Nanobody Mutations at the Surface of an ArsR Family Regulator

The target is an ArsR family transcriptional regulator, or possibly one domain of it. Its site combines helices bearing hydrophobic and mostly positive charged side chains with a neighboring strand and loop.

Target sequence: MVFRKLKSEAEIAIRHLKVLKAVMEKQPIGIFKLSDLLDMPKHRVRYSLRVLEQSGIIVPTQYGAMIRDEGYDKIEEMKKDVNELKDMIQNIEEILNEL

Starting nanobody: QVQLVESGGGLAKPGGSLRLSCVATGTIKSIIDAGWYRQAPGKDRELVAEILGGDGPDYADSVKGRFTISRDDAKNAVYLQMSDLKSEDTAVYYCNIRVSQRVSGRYTYPDYWGQGTRVTVSS

Folding the sequences together gives this model.
Amino acid sequence: MVFRKLKSEAEIAIRHLKVLKAVMEKQPIGIFKLSDLLDMPKHRVRYSLRVLEQSGIIVPTQYGAMIRDEGYDKIEEMKKDVNELKDMIQNIEEILNEL
Amino acid sequence: QVQLVESGGGLAKPGGSLRLSCVATGTIKSIIDAGWYRQAPGKDRELVAEILGGDGPDYADSVKGRFTISRDDAKNAVYLQMSDLKSEDTAVYYCNIRVSQRVSGRYTYPDYWGQGTRVTVSS
Repeated sequence: MVFRKLKSEAEIAIRHLKVLKAVMEKQPIGIFKLSDLLDMPKHRVRYSLRVLEQSGIIVPTQYGAMIRDEGYDKIEEMKKDVNELKDMIQNIEEILNEL
Repeated sequence: QVQLVESGGGLAKPGGSLRLSCVATGTIKSIIDAGWYRQAPGKDRELVAEILGGDGPDYADSVKGRFTISRDDAKNAVYLQMSDLKSEDTAVYYCNIRVSQRVSGRYTYPDYWGQGTRVTVSS
């Protein structure tokens, strides 16, 4: 399927954002509590937290994950990036509809 | 530079006890996550016990009720109390910690591994 990889990456992004939302609402919060809250396996939570750390959005602490000060700016950047993706998806749809 | 110093391994009889220690040396701000892993000859390294930031402890099924992980933040130390030892507990035990540290004015969050300490349980 032509869009298999794109759909897979979108699903992964959704998981990261669910973890981020839970951290924003419940910080400081650890992997076990996130896993229970989101009904998500611990290894997926751990992976999402590491991605969010590398992106500069969260910081790990001995009390759990927290949003770092610079993280709020990076979240706003992601909102702008999503708008570009929406435009790209709309263009894909337009081309398909011309077929 | 952070180094982990492991101690407390050795020879034990079935039913015996050992206490493993892992002390982080060097300049760290805090221990975030800590765990003990083990590797028996010819097997993959496996998680034994862990304390994660904001959570824990958690244990492998094979050691629940027999082993206890703990930490002492004042000493930057992590311990594994091993009780009711069995022959299948024979392995090299490694501590793993994730720390908060400040290097050149920046916070970093690296993981460190100990060199390993041997535990042998034989009758």

All structures and binding effects here are computed, not measured. Numbering runs sequentially along each chain rather than following an antibody scheme, and residues belong to the nanobody unless marked as the target's. Each variant is built on and compared with the reference, the best design so far, beginning with the starting nanobody. Its mutations carry forward only if it becomes the reference.

1. Q: What do p.Gly53Lys in CDR2 and p.Arg98Lys in CDR3 do? A: They are expected to reduce affinity. Gly53 lies against the target's Thr61–Gly64 loop, while Arg98 forms a salt bridge with target Glu53. The variant cannot be placed reliably, but lysine may crowd the loop or reproduce arginine's contacts poorly.

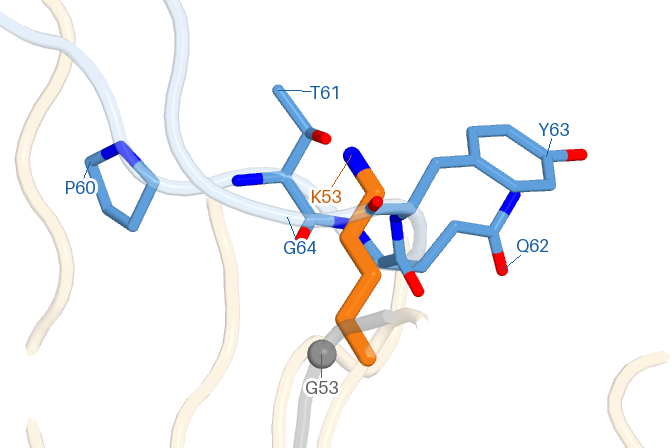
Mutation p.Gly53Lys is overlaid on the reference pose near target Pro60–Gly64, with the old side chain gray, the new orange and target residues blue. Here and below, any dashes link polar atoms that lie close in one sampled model; the text goes by what most predictions agree on, which may be fewer bonds.

2. Q: How do p.Leu52Ile in CDR2, with p.Arg98Tyr and p.Gln101Glu in CDR3, fare? A: Reduced affinity is expected, and the binding geometry is uncertain. Leu52 rests against target Ile31 and Phe32, whereas Gln101 has no lasting contact. Altered branching at 52 or the missing charge at 98 could be responsible.

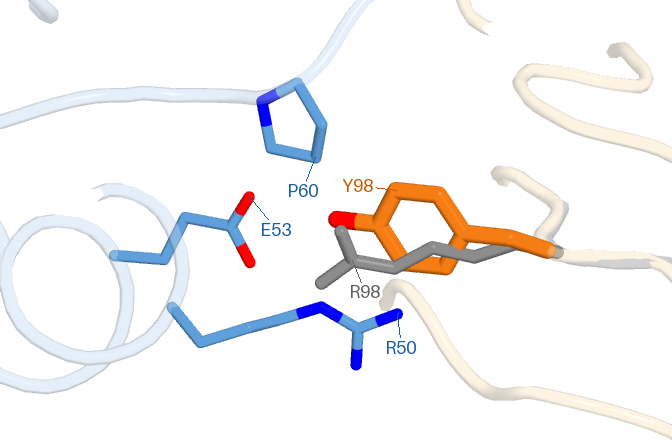
Mutation p.Arg98Tyr is overlaid on the reference pose near target Arg50, Glu53 and Pro60.

3. Q: What follows from p.Asp58His in CDR2 and p.Ser100Ala in CDR3? A: The pair is expected to enhance affinity, giving a new reference. His58 keeps aspartate's contact with target Phe32 but loses its salt bridge to target Lys42. Position 100 has no steady partner before or after. Bridges from Glu50 to target Arg46 and from Asp55 to target Lys33 also disappear. A ring may suit the target's phenylalanine, but the contacts do not explain the gain.

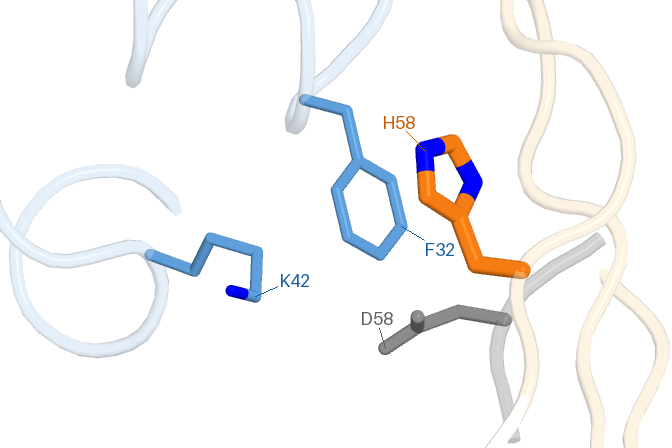
Mutation p.Asp58His appears beside target Phe32 and Lys42.

4. Q: What about p.Ile31Thr in CDR1 with p.Asp55His in CDR2? A: These are expected to reduce affinity greatly. Ile31 only grazes target Gln62, but Asp55 hydrogen-bonds to the backbone of target Ile31, Phe32 and Lys33. A carboxylate suits the exposed amide groups at a helix's start, and histidine probably cannot substitute, although no dependable pose emerges to show this.

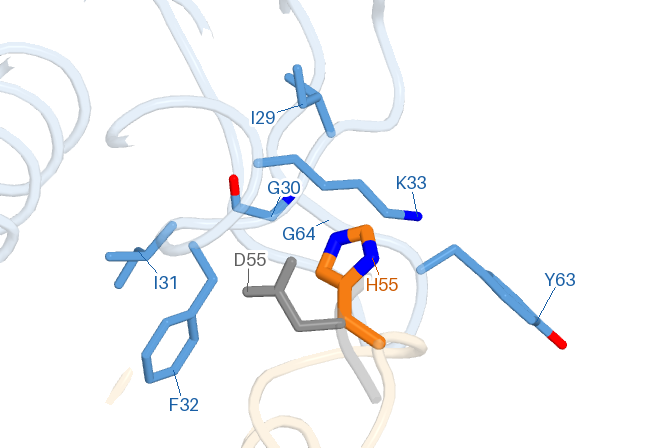
Mutation p.Asp55His is overlaid on the reference pose near target Gly30–Lys33.

5. Q: How does p.Asp55Gly combine with p.Tyr109Trp in CDR3? A: Expected affinity falls sharply, and placement is unresolved. Glycine removes the side chain that grips the target backbone. Tryptophan may also be too bulky where Tyr109 lies against target Val59 and Pro60.

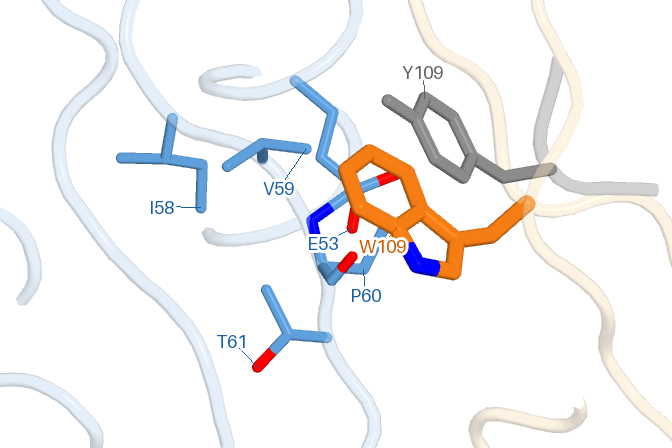
Mutation p.Tyr109Trp is overlaid on the reference pose near target Val59 and Pro60.

6. Q: What happens with p.Gly53Tyr, p.Asp55Thr and, in CDR3, p.Asp111Ser? A: A large reduction in affinity is expected. The mutations put a ring beside the target loop, remove the carboxylate at 55 and give up Asp111's salt bridge to target Arg50. Their contributions cannot be separated, and the modelled complex is unreliable.

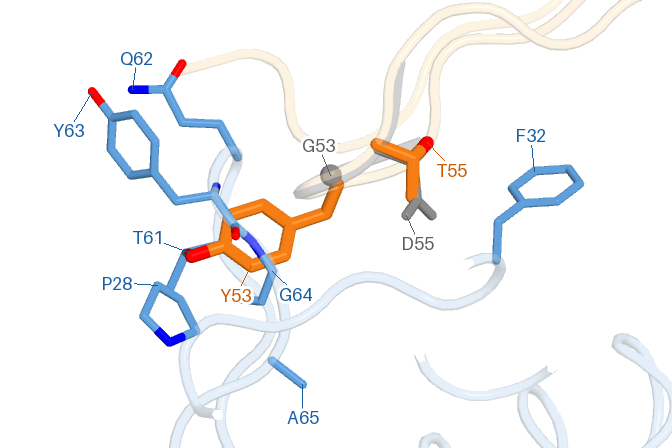
Mutations p.Gly53Tyr and p.Asp55Thr are overlaid on the reference pose near target Phe32 and Thr61–Gly64.

7. Q: What do p.Ser30Tyr in CDR1 and p.Arg106Gly in CDR3 do? A: They are expected to enhance affinity, and both join the reference. Ser30 has no steady partner, whereas Tyr30 hydrogen-bonds to the backbone of target Pro60 and lies against target Thr61 and Gln62. Position 106 makes no lasting contact either way. Tyrosine's reach is a plausible explanation, though it is not tested alone.

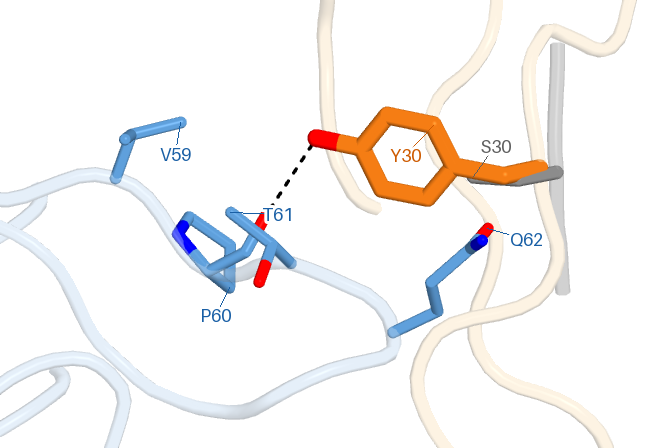
Mutation p.Ser30Tyr appears beside target Val59–Gln62.

8. Q: How do p.Ile31Val and the CDR2 pair p.Gly54Tyr and p.Asp55Glu fare? A: Greatly reduced affinity is expected, with no trustworthy pose. Gly54's backbone hydrogen-bonds to target Lys33 and Gln62, perhaps in a shape that a side chain disfavors. Glutamate keeps the charge at 55 but may be too long for the same hydrogen bonds.

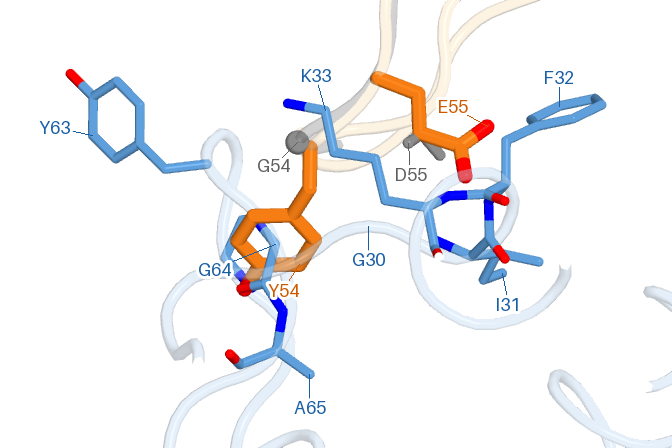
Mutations p.Gly54Tyr and p.Asp55Glu are overlaid on the reference pose near target Gly30–Lys33 and Tyr63.

9. Q: What results from p.Gly54Phe with p.Asp55Phe? A: This pair is expected to reduce affinity severely. Its new contacts are uncertain, but two nonpolar rings probably fit poorly where glycine and aspartate make close hydrogen bonds to the target.

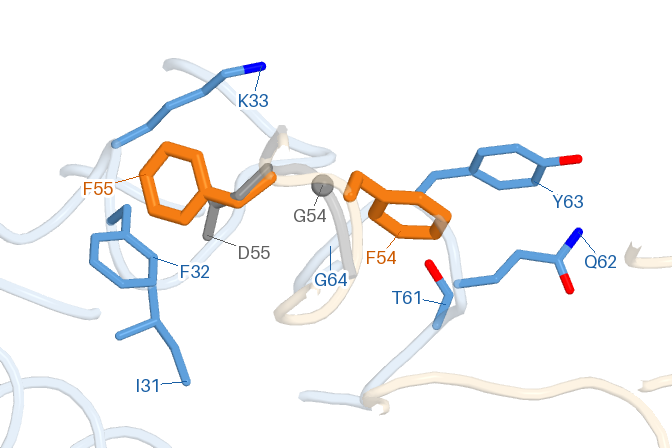
Mutations p.Gly54Phe and p.Asp55Phe are overlaid on the reference pose near target Ile31–Lys33 and Thr61–Gly64.

10. Q: What about p.Gly53Ala with p.Tyr109Leu? A: Expected affinity is reduced. Ala53 settles against target Gln62, while Leu109 keeps contact with target Pro60 but loses target Val59. Ile32 in CDR1 also loses target Thr61, and Gly54 loses its backbone bond to target Gln62. The smaller side chain at 109 may cover the strand less well.

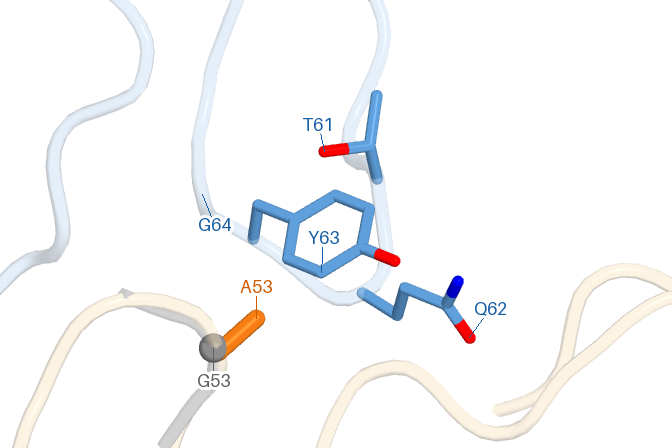
Mutation p.Gly53Ala appears beside target Thr61–Gly64.

11. Q: What is the effect of p.Tyr30Leu, p.Ile31Leu and p.His58Ile? A: Together they are expected to reduce affinity greatly, leaving the pose in doubt. Leu30 cannot supply tyrosine's side-chain hydrogen bond, and Ile58 removes the ring beside target Phe32. Either may matter more than replacing Ile31, whose contact is marginal.

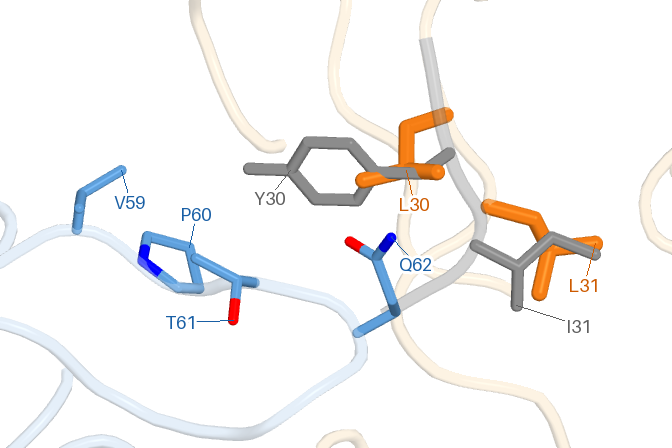
Mutations p.Tyr30Leu and p.Ile31Leu appear beside target Val59–Gln62.

12. Q: How does p.Ala34Val in CDR1 fare with p.Gly53Ala and p.Asp111Ser? A: Enhanced affinity is expected, and this variant becomes the reference. Ala53 again meets target Gln62, with the same losses at Ile32 and Gly54 as in variant 10. Ser111 gives up the bridge to target Arg50, and neither residue at 34 steadily touches the target. The contacts do not readily explain the gain, but alanine at 53 and serine at 111 are tolerated in this combination.

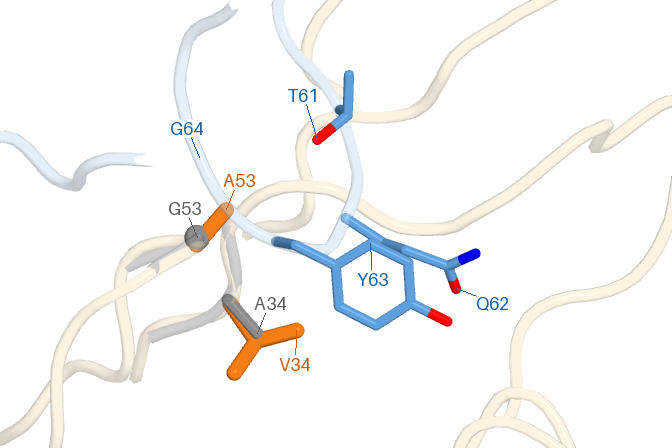
Mutations p.Gly53Ala and p.Ala34Val are shown with target Thr61–Gly64.

13. Q: What follows from p.Ile32Tyr, p.Gly54Glu and p.Arg98Asn? A: A steep reduction in affinity is expected, without a reliable placement. Tyrosine may overfill Ile32's spot against target Pro60, glutamate may distort the backbone at 54, and neutral asparagine cannot form a salt bridge with target Glu53.

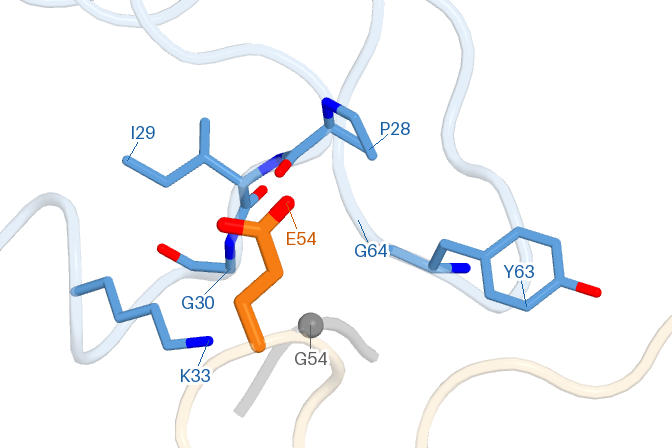
Mutation p.Gly54Glu is overlaid on the reference pose near target Gly30, Lys33 and Tyr63.

14. Q: What do p.Leu52Phe and p.Ala53Pro do? A: They are expected to reduce affinity greatly. Both keep the earlier contacts, with Phe52 adding target Arg46 and Pro53 adding target Tyr63. Asp33 gains a salt bridge to target Arg50, and Gly54 a backbone bond to target Tyr63. These additions do not explain the result; crowding or strain from proline's rigid backbone may outweigh them.

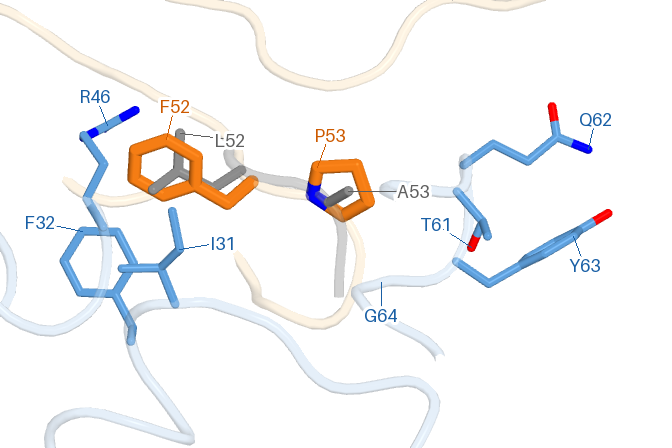
Mutations p.Ala53Pro and p.Leu52Phe appear beside target Ile31, Phe32, Arg46, Gln62 and Tyr63.

15. Q: How does p.Tyr30Thr combine with p.Arg98Ile? A: Expected affinity drops far below that of the reference. The geometry is unsettled, but threonine is probably too short to reach target Pro60, and isoleucine offers no charge to target Glu53.

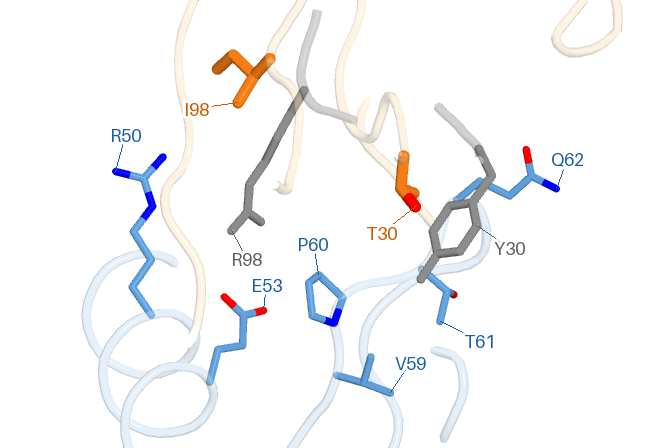
Mutations p.Tyr30Thr and p.Arg98Ile are shown with target Arg50, Glu53 and Val59–Gln62.

16. Q: What happens with p.Tyr30Phe, p.Gly54Ser and p.Tyr109Asp? A: These are expected to reduce affinity sharply, and no credible pose results. Phe30 lacks the hydrogen-bonding hydroxyl, Ser54 restricts the backbone, and Asp109 would bring a charge to nonpolar target Val59 and Pro60. Any of these could contribute.

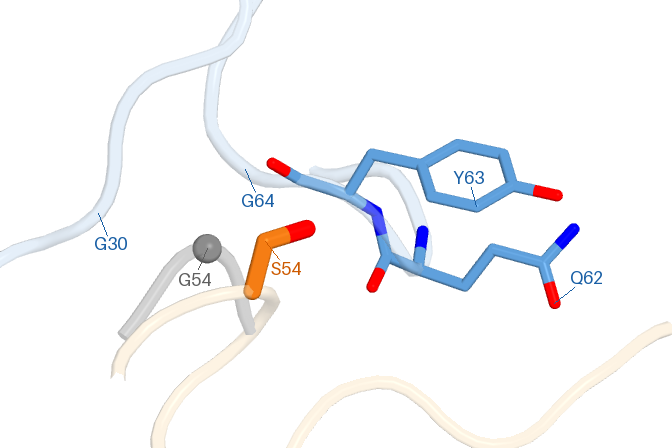
Mutation p.Gly54Ser is overlaid on the reference pose near target Gly30 and Gln62–Gly64.

17. Q: What results from p.Ile32Arg with p.Gly54Asn? A: Greatly reduced affinity is expected, and the new contacts are unclear. Arginine replaces a hydrophobic partner of target Pro60 with a charge at an already positive site, while asparagine may disturb the backbone bond from 54 to target Lys33.

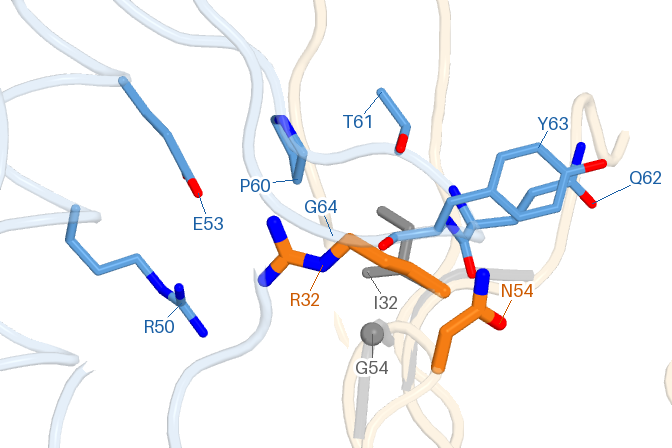
Mutations p.Gly54Asn and p.Ile32Arg are overlaid on the reference pose near target Arg50, Glu53 and Pro60–Gly64.

The best design is variant 12, carrying p.Ser30Tyr, p.Ala34Val, p.Gly53Ala, p.Asp58His, p.Ser100Ala, p.Arg106Gly and p.Asp111Ser. Together these are expected to enhance affinity greatly over the start, and the interface is predicted with moderate confidence.

Its sequence: QVQLVESGGGLAKPGGSLRLSCVATGTIKYIIDVGWYRQAPGKDRELVAEILAGDGPHYADSVKGRFTISRDDAKNAVYLQMSDLKSEDTAVYYCNIRVAQRVSGGYTYPSYWGQGTRVTVSS

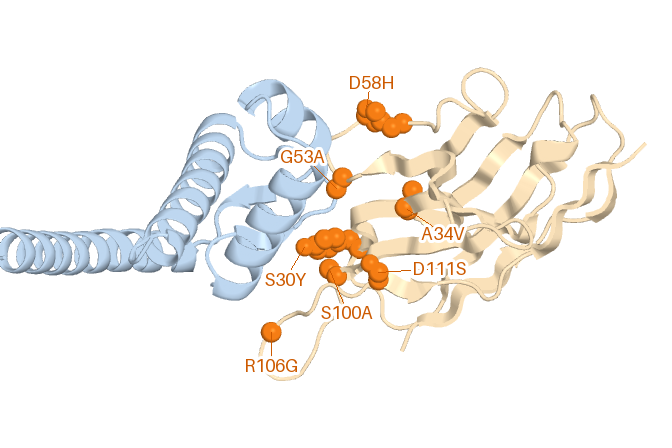
The final complex shows the target in pale blue and the nanobody in pale orange, with side chains that differ from the start as orange spheres.

Against this target, the predictions favor a compact CDR2: Asp55 to hydrogen-bond with the backbone at the start of the target helix, glycine at 54, and a small residue such as alanine at 53. Leu52 and His58 cover target Phe32, as does Glu50, which pairs with target Lys42 in the final model. Around target Pro60, they favor hydrophobic Ile32, aromatic Tyr109, and Tyr30 with both its ring and its hydroxyl. Arginine remains preferred at 98, bridging to target Glu53 despite the like charge of nearby target Arg50.

The predictions disfavor bulky or rigid residues at 53, and every variant that replaces Gly54 or Asp55 fares far worse. Extra contacts or salt bridges do not by themselves signal higher predicted affinity. Because every variant combines mutations, these preferences for individual positions remain inferences.